# Side-chain replacements in a minibinder against a YhcH/YjgK/YiaL family protein

A phenylalanine on one of the target's strands lay in the middle of the binding site, its ring touched by a valine and a serine of the binder. A second phenylalanine and an aspartate flanked it. The target was a YhcH/YjgK/YiaL family protein from Parafannyhessea umbonata, and the binder was an 89-residue miniprotein.

Target sequence: MIVATLDHLDTNDLTGKRFREAFDWIASQDLEALTPGRHDIDGDAVFANVFEFDTVPADQKHYEAHRRYYDIHFLISGEEKIGVAPVAELEPLQEFDDENDFCLYGESDHASWVVLRPGEFCVTPPEDAHKPGCAVGEPAPLKKICLKVAVG

Starting binder: GRRVEIPISKKGVSVTLFLPKPKKGDEVPIQAVEGSEVIKSMKAKGLKELREKFKEFMKKLKENFKITDIKPEETYEKVKKIVEEALKQ

A model of the two together, with the target as the first chain:
Amino acid sequence: MIVATLDHLDTNDLTGKRFREAFDWIASQDLEALTPGRHDIDGDAVFANVFEFDTVPADQKHYEAHRRYYDIHFLISGEEKIGVAPVAELEPLQEFDDENDFCLYGESDHASWVVLRPGEFCVTPPEDAHKPGCAVGEPAPLKKICLKVAVG
Amino acid sequence: GRRVEIPISKKGVSVTLFLPKPKKGDEVPIQAVEGSEVIKSMKAKGLKELREKFKEFMKKLKENFKITDIKPEETYEKVKKIVEEALKQ
């Protein structure tokens, strides 16, 4: 897991071509005008999902993980709390869904918590399960980008 | 309150209803969820707002995320029945 801002991108070890494509795309956007939904950047190798929703209490959500993608959780407006825990430490709640590239996981007593403010992002690799969309305090509206960067 | 999850797509998308406890009001938060990621949300106060807002919510969900196997009318009927029963109590 890496937590950073775009201003300090060069001081982080996020230098692969696909990561550069993702961050260059964010930097090129009018973030307030981004429409909800999928935006293709480099086909299935790099794409963005723009979400607008109200956050919910963390105890109403599950951890999830992906095998084929890194996630970049970038906050546009509002605030978001994201739980993160190693997949290896969590109890799976289902068989891995290979077609849709996810699995849901139970709770952790050792989770790390990241609070994102506008302009901040968190990168989660396949080995880190994440619980996104959690309320920092009371449920509140947010706008965010979840970028998918293919492994390999 | 009570949480009910309705799968709506083979792409791992579900609609989650957050039903109020009996006699604790009629507001129902509703989320579209892919895995554990909330991708869109709405609130409906009673069956009137559900009827007025749910079809547009499903239409935008389908269009914005290009989820072609969503059946909005079938989903609405399931959601309506569950909310209706929850609000009667």
């Amino acid at each position: 897991m890496i937590v950073a801002t775009l201003d300090h991108l060069d001081t982080n070890d996020l230098t692969g071509k696909r990561f550069r494509e993702a961050f260059d795309w964010i930097a090129s956007q009018d973030l307030e005008a981004l429409t909800p939904g999928r935006h293709d950047i480099d086909g299935d190798a790099v794409f963005a999902n723009v979400f607008e929703f109200d956050t919910v209490p963390a105890d109403q959500k599950h951890y999830e993980a992906h095998r084929r993608y890194y996630d970049i959780h970038f906050l546009i407006s509002g605030e978001e709390k994201i739980g993160v825990a190693p997949v290896a430490e969590l109890e799976p709640l289902q068989e891995f869904d290979d077609e849709n590239d996810f699995c849901l996981y139970g709770e952790s007593d050792h989770a790390s918590w990241v609070v994102l403010r506008p302009g901040e992002f968190c990168v989660t690799p396949p080995e880190d399960a994440h619980k996104p969309g959690c309320a920092v305090g009371e449920p509140a509206p947010l706008k965010k980008i979840c970028l998918k960067v293919a492994v390999g | 309150g009570r949480r009910v999850e309705i799968p709506i797509s083979k792409k791992g998308v579900s609609v989650t209803l957050f039903l109020p406890k009996p006699k604790k009001g009629d507001e129902v938060p509703i989320q579209a969820v892919e895995g554990s990621e909330v991708i869109k949300s709405m609130k409906a106060k009673g069956l009137k707002e559900l009827r007025e807002k749910f079809k547009e919510f499903m239409k935008k969900l389908k269009e914005n995320f290009k989820i072609t196997d969503i059946k909005p009318e079938e989903t609405y009927e399931k959601v309506k029945k569950i909310v209706e029963e929850a609000l009667k109590q």

All structures and effects described here were computed rather than measured. Each trial made one replacement in the best design so far, called the reference.

## Trial 1: V38P

In the prediction, V38P seemed to help binding greatly. Val38, on the binder's fourth strand, had rested against target Phe53. Proline kept that contact and also reached target Gly133. Elsewhere, binder Gln31 gained a hydrogen bond to the backbone of target Asp54, binder Ser14 took over from Lys10 in contacting target Asn100, and binder Ser36 lost one hydrogen bond to target Glu64.

The compact ring may have fitted the surface while restraining the backbone in a useful shape. This variant became the reference.

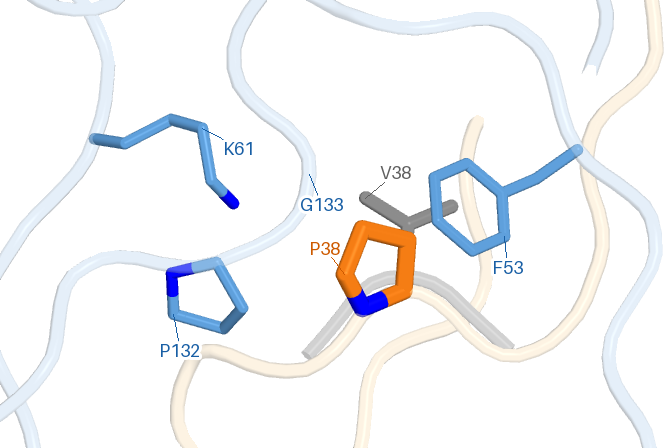
V38P, with the old side chain in gray, the new one in orange, and target residues including Phe53 and Gly133 in blue. Each close-up shows one of several predicted models, with close polar atoms joined by dashes; the text follows the consensus of the predictions, so the two can differ.

## Trial 2: P38F

The model indicated severely impaired binding for P38F. Proline had fitted against target Phe53 and Gly133, but with phenylalanine the binder could not be placed reliably. The space was probably too small for an aromatic ring, and Pro38 stayed.

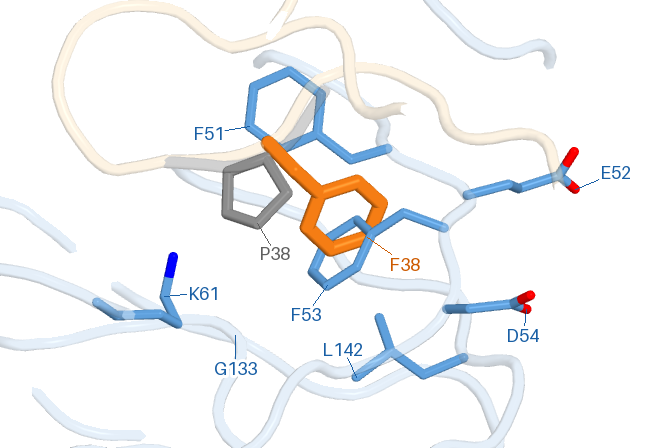
P38F laid onto the earlier design's pose, near target Phe51, Phe53 and Gly133.

## Trial 3: S36I

For the binder carrying S36I, the predicted association was strongly disfavored relative to the reference. Ser36, in a binder loop, had hydrogen-bonded through its backbone to target Lys61 and Glu64, and had also bonded to the backbone of target His62. Isoleucine gave no dependable arrangement of the complex. Its branched, nonpolar bulk presumably suited this close polar network poorly.

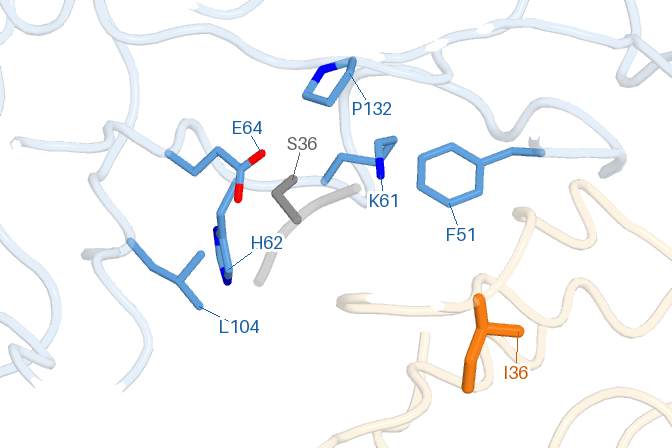
S36I superimposed on the earlier design's pose, among target Lys61, His62 and Glu64.

## Trial 4: Q31N

Q31N had essentially no computed effect. On the binder's third strand, Gln31 had bonded to the backbone of target Asp54, whereas the shorter asparagine only grazed target Asp54 and Val56. Contact with target Asn100 passed back from binder Ser14 to Lys10. The glutamine's bond was apparently dispensable or compensated for, and the reference was unchanged.

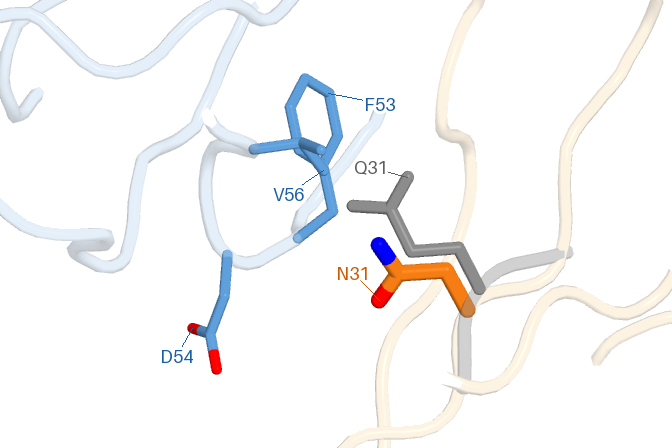
Q31N beside target Phe53, Asp54 and Val56.

## Trial 5: Q31L

Q31L was predicted to leave the binder holding the target far less tightly, and no credible complex emerged. Leucine could not supply the bond to the backbone of target Asp54, but asparagine had lost that bond harmlessly. The likelier difficulty was a nonpolar group in a position suited to a polar one.

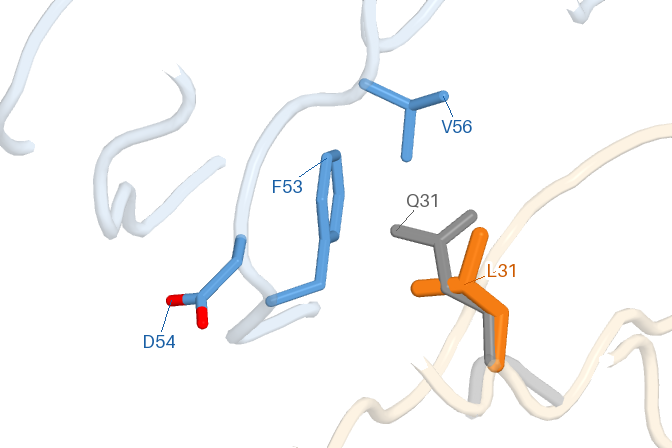
Q31L laid onto the earlier design's pose, beside target Phe53, Asp54 and Val56.

## Trial 6: S41L

S41L seemed to hurt modelled binding badly. Ser41, on the binder's fourth strand, had lain against target Phe53 while hydrogen-bonding to the backbone of target Asp54. With leucine, the binder's placement became uncertain. A small hydroxyl can approach a backbone closely, and leucine probably added crowding while removing the bond.

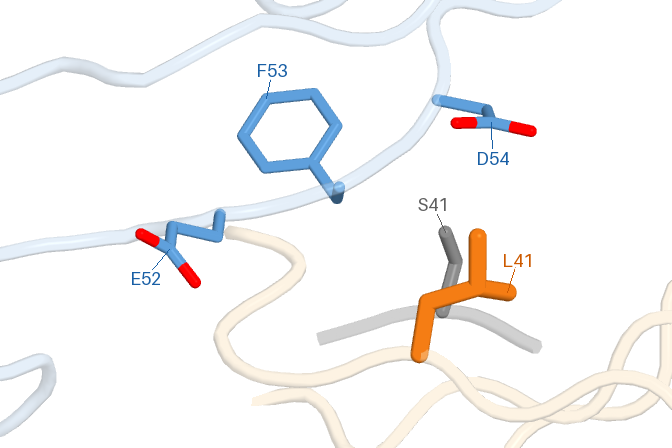
S41L with target Glu52, Phe53 and Asp54.

## Trial 7: I39M

For I39M, the model reported improved binding. Both side chains at this fourth-strand position leaned on target Phe51, although flexible methionine may have followed the ring's surface better than branched isoleucine.

Binder Phe18 also gained contact with target Val56, and binder Phe65 with target Asn49. At target Asn100, the backbone bond from binder Lys10 replaced the contact from Ser14. Met39 joined Pro38 in the reference.

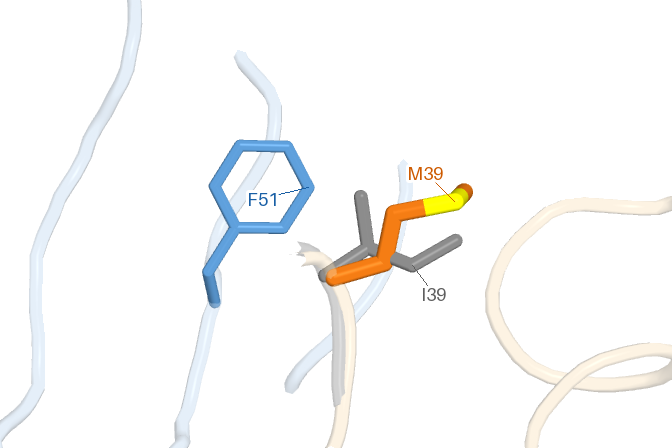
I39M against target Phe51.

## Trial 8: E37L

With E37L, the computed association was much less favored than that of the reference. Glu37, on the binder's fourth strand, had touched target Phe51 and Pro132 and formed a salt bridge with target Lys144, while lying near the target's acidic Glu64 and Glu80.

Leucine removed the like-charge pairings, kept the packing, and added contact with target Cys146 and a backbone bond to target Glu64. However, the salt bridge disappeared, as did the contacts of binder Pro38 with target Gly133 and binder Phe65 with target Asn49. Those losses apparently outweighed the gains.

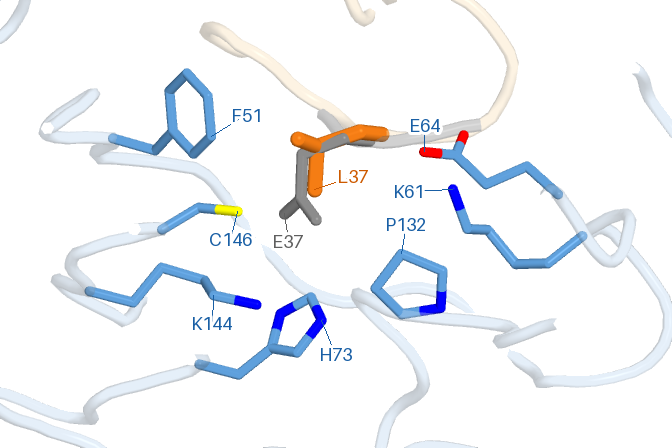
E37L among target Phe51, Glu64, Pro132, Lys144 and Cys146.

## Trial 9: S36Q

S36Q was highly unfavorable in the prediction. Glutamine preserved the loop's backbone-mediated bonds and lay against target His62 and Leu104. It gave up the serine's packing against target Glu64 and a further hydrogen bond that serine made to target Lys61 in this reference. The longer side chain seemed to fit poorly despite being polar.

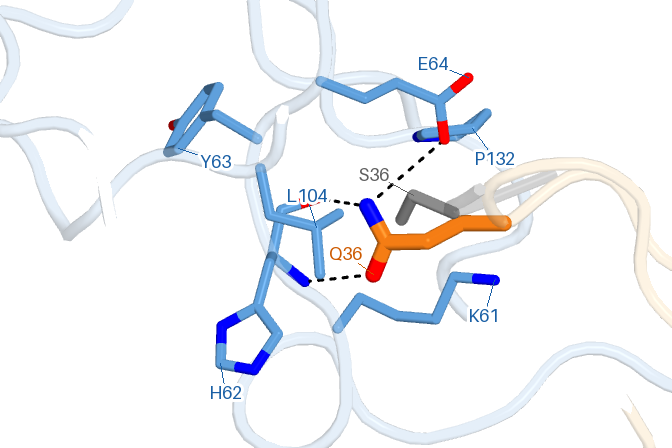
S36Q with target Lys61, His62, Glu64 and Leu104.

## Trial 10: K43M

By the model's estimate, K43M left the binder attached far less tightly. Lys43, on the binder's fourth strand, had formed a salt bridge with target Asp54, and the methionine variant had no well-defined position on the target. Since methionine offers similar length without charge, the missing ion pair was the likely cause.

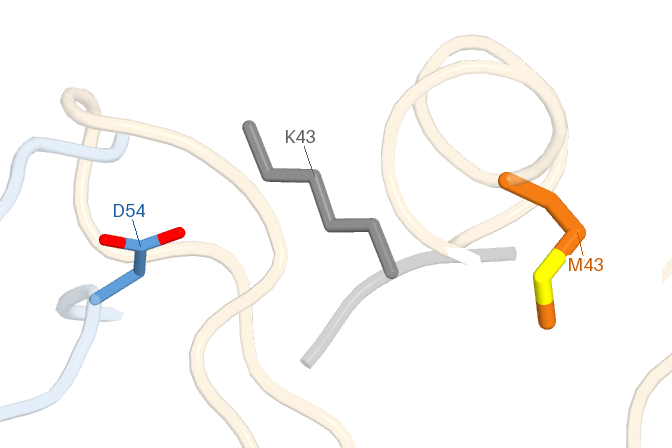
K43M superimposed on the earlier design's pose, opposite target Asp54.

## Trial 11: K45R

K45R seemed not to matter for predicted binding. Farther along the same binder strand, neither lysine nor arginine made lasting contact with the target, and the charge was conserved. Lys45 was retained.

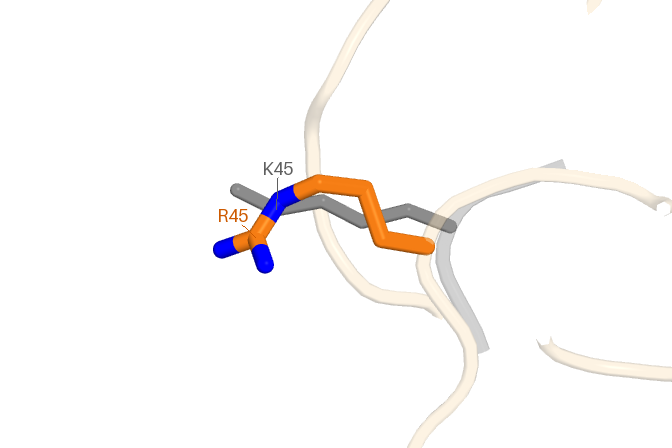
K45R, with no target residue close enough to be drawn.

## Trial 12: S41M

The calculation for S41M showed greatly impaired binding. Methionine lay against target Phe53 and Asp54 but lacked the serine's hydrogen bond to the Asp54 backbone. As with leucine, added nonpolar surface appeared to be a poor substitute for that bond.

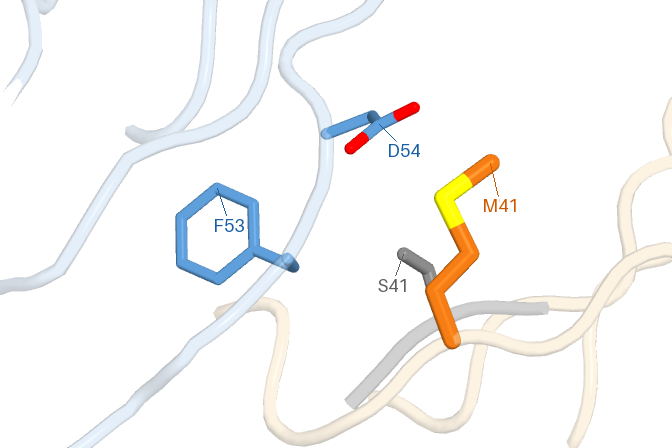
S41M beside target Phe53 and Asp54.

## Trial 13: S41Y

For the S41Y binder, the modelled association was heavily disfavored. Tyrosine touched target Phe53 and Asp54 and even hydrogen-bonded to Asp54, but the bond to that residue's backbone was gone. Binder Ser36 also lost a bond to target Lys61, and binder Glu37 no longer lay near target Glu80. A hydroxyl at position 41 apparently served only on a short side chain.

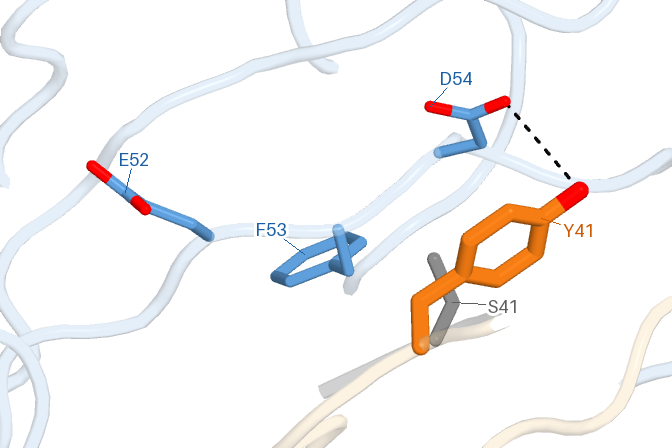
S41Y beside target Glu52, Phe53 and Asp54.

## Trial 14: E34R

E34R was computed to be favorable. Glu34, on the binder's third strand, had only brushed target Asn49 and Glu64, and arginine merely brushed the latter, so direct contacts did not explain the gain. Reversing the charge near an acidic part of the target may have helped at longer range. Arg34 was carried into the reference.

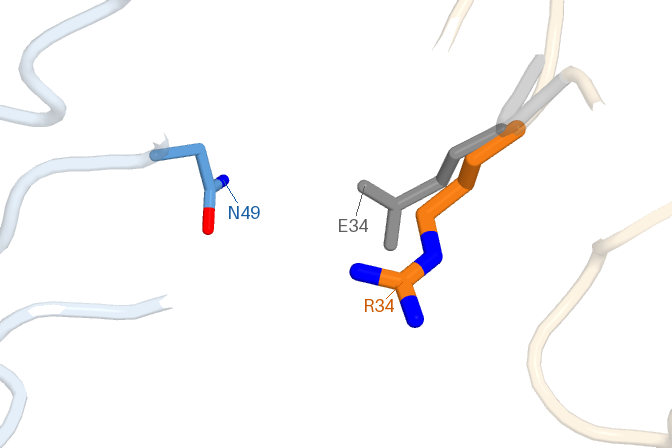
E34R near target Asn49.

## Trial 15: S36N

S36N was expected to leave the binder less tightly bound. Asparagine kept the serine's hydrogen bonds and added packing against target His62. The neighboring binder Glu37, however, shifted away from target Pro132 and Glu80 and exchanged its salt bridge with target Lys144 for one with Lys148. Even modest extra bulk seemed to disturb this region, though at less cost than isoleucine or glutamine.

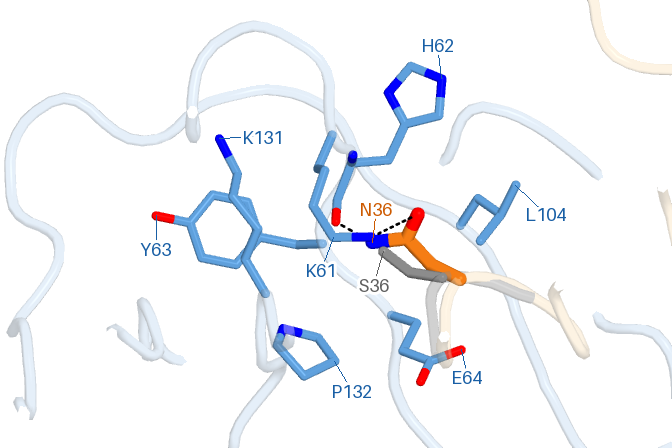
S36N among target Lys61, His62, Glu64 and Pro132.

## Trial 16: S41M

Repeated with Arg34 present, S41M again seemed to hurt predicted binding severely. Methionine touched target Phe53 and Asp54 without the backbone hydrogen bond. Binder Pro38 also lost contact with target Gly133, and binder Glu37 moved away from target Glu80. The preference for serine thus held in both backgrounds.

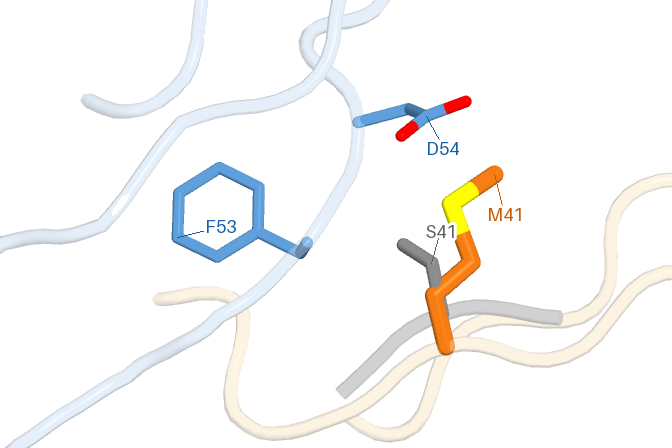
S41M with target Phe53 and Asp54.

## Trial 17: E37D

The model returned impaired binding for E37D. Aspartate still touched target Phe51 and remained near the like charge of target Glu64, but it no longer reached target Pro132, Lys144 or Glu80. Together with the leucine result, this suggested that the position needed both the charge and the length of glutamate.

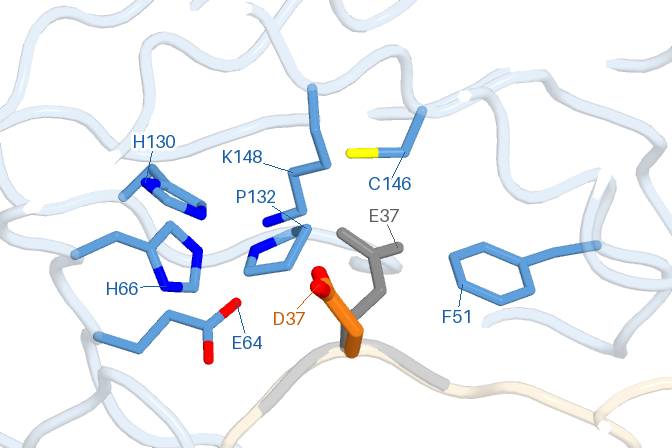
E37D among target Phe51, Glu64 and Pro132.

## Trial 18: R3P

With R3P, the predicted association was on par with the reference. Arg3, on the binder's first strand, had hydrogen-bonded to the backbone of target Gln60, and proline rested against that residue instead. Either the two contacts were of similar value or neither contributed much. Arg3 was kept.

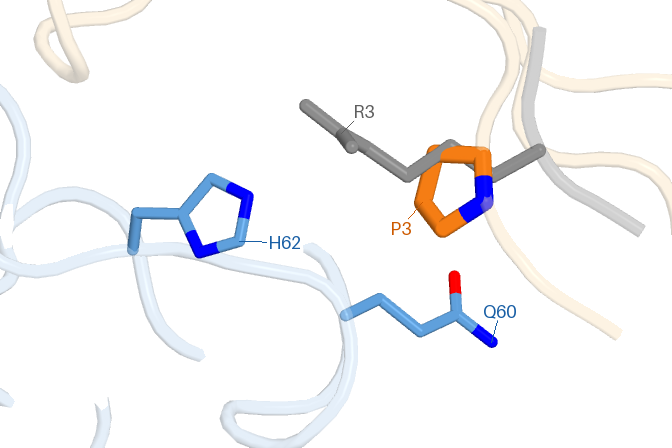
R3P near target Gln60 and His62.

## The final design and the target's preferences

The best design combined V38P, I39M and E34R. It ranked far above the starting binder, and its interface was predicted with confidence.

Final binder: GRRVEIPISKKGVSVTLFLPKPKKGDEVPIQAVRGSEPMKSMKAKGLKELREKFKEFMKKLKENFKITDIKPEETYEKVKKIVEEALKQ

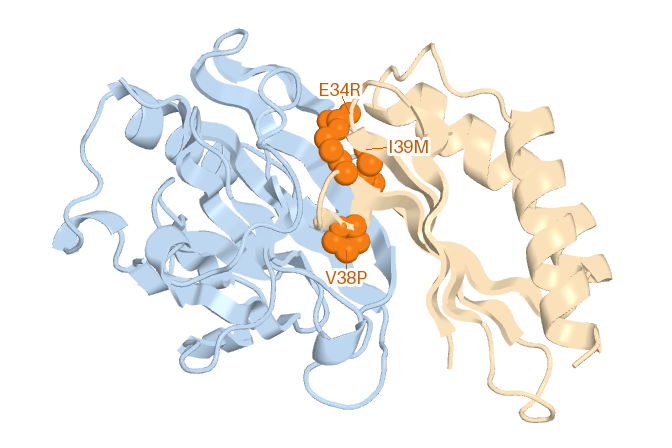
The whole final complex, with the target in pale blue, the binder in pale orange, and the changed side chains Arg34, Pro38 and Met39 as orange spheres.

The predictions favored an interface carried by binder positions 36 to 43. Against the target's aromatic pair, they preferred compact Pro38 at Phe53 and flexible Met39 at Phe51. Around that core they favored closely fitted polar groups: small serines at 36 and 41 to reach the target backbone, a full-length glutamate at 37 for target Lys144, and a positive charge at 43 for target Asp54.

Farther out, they favored a polar amide at binder position 31 and arginine over glutamate at 34, while positions 3 and 45 tolerated the replacements tried. Binder Phe18, Asn64 and Phe65 supplied further contacts but were never varied. The changes to avoid, by these predictions, were larger side chains at 36 and 41, an aromatic ring at 38, a shorter acid at 37, and nonpolar replacements at 31, 37 and 43.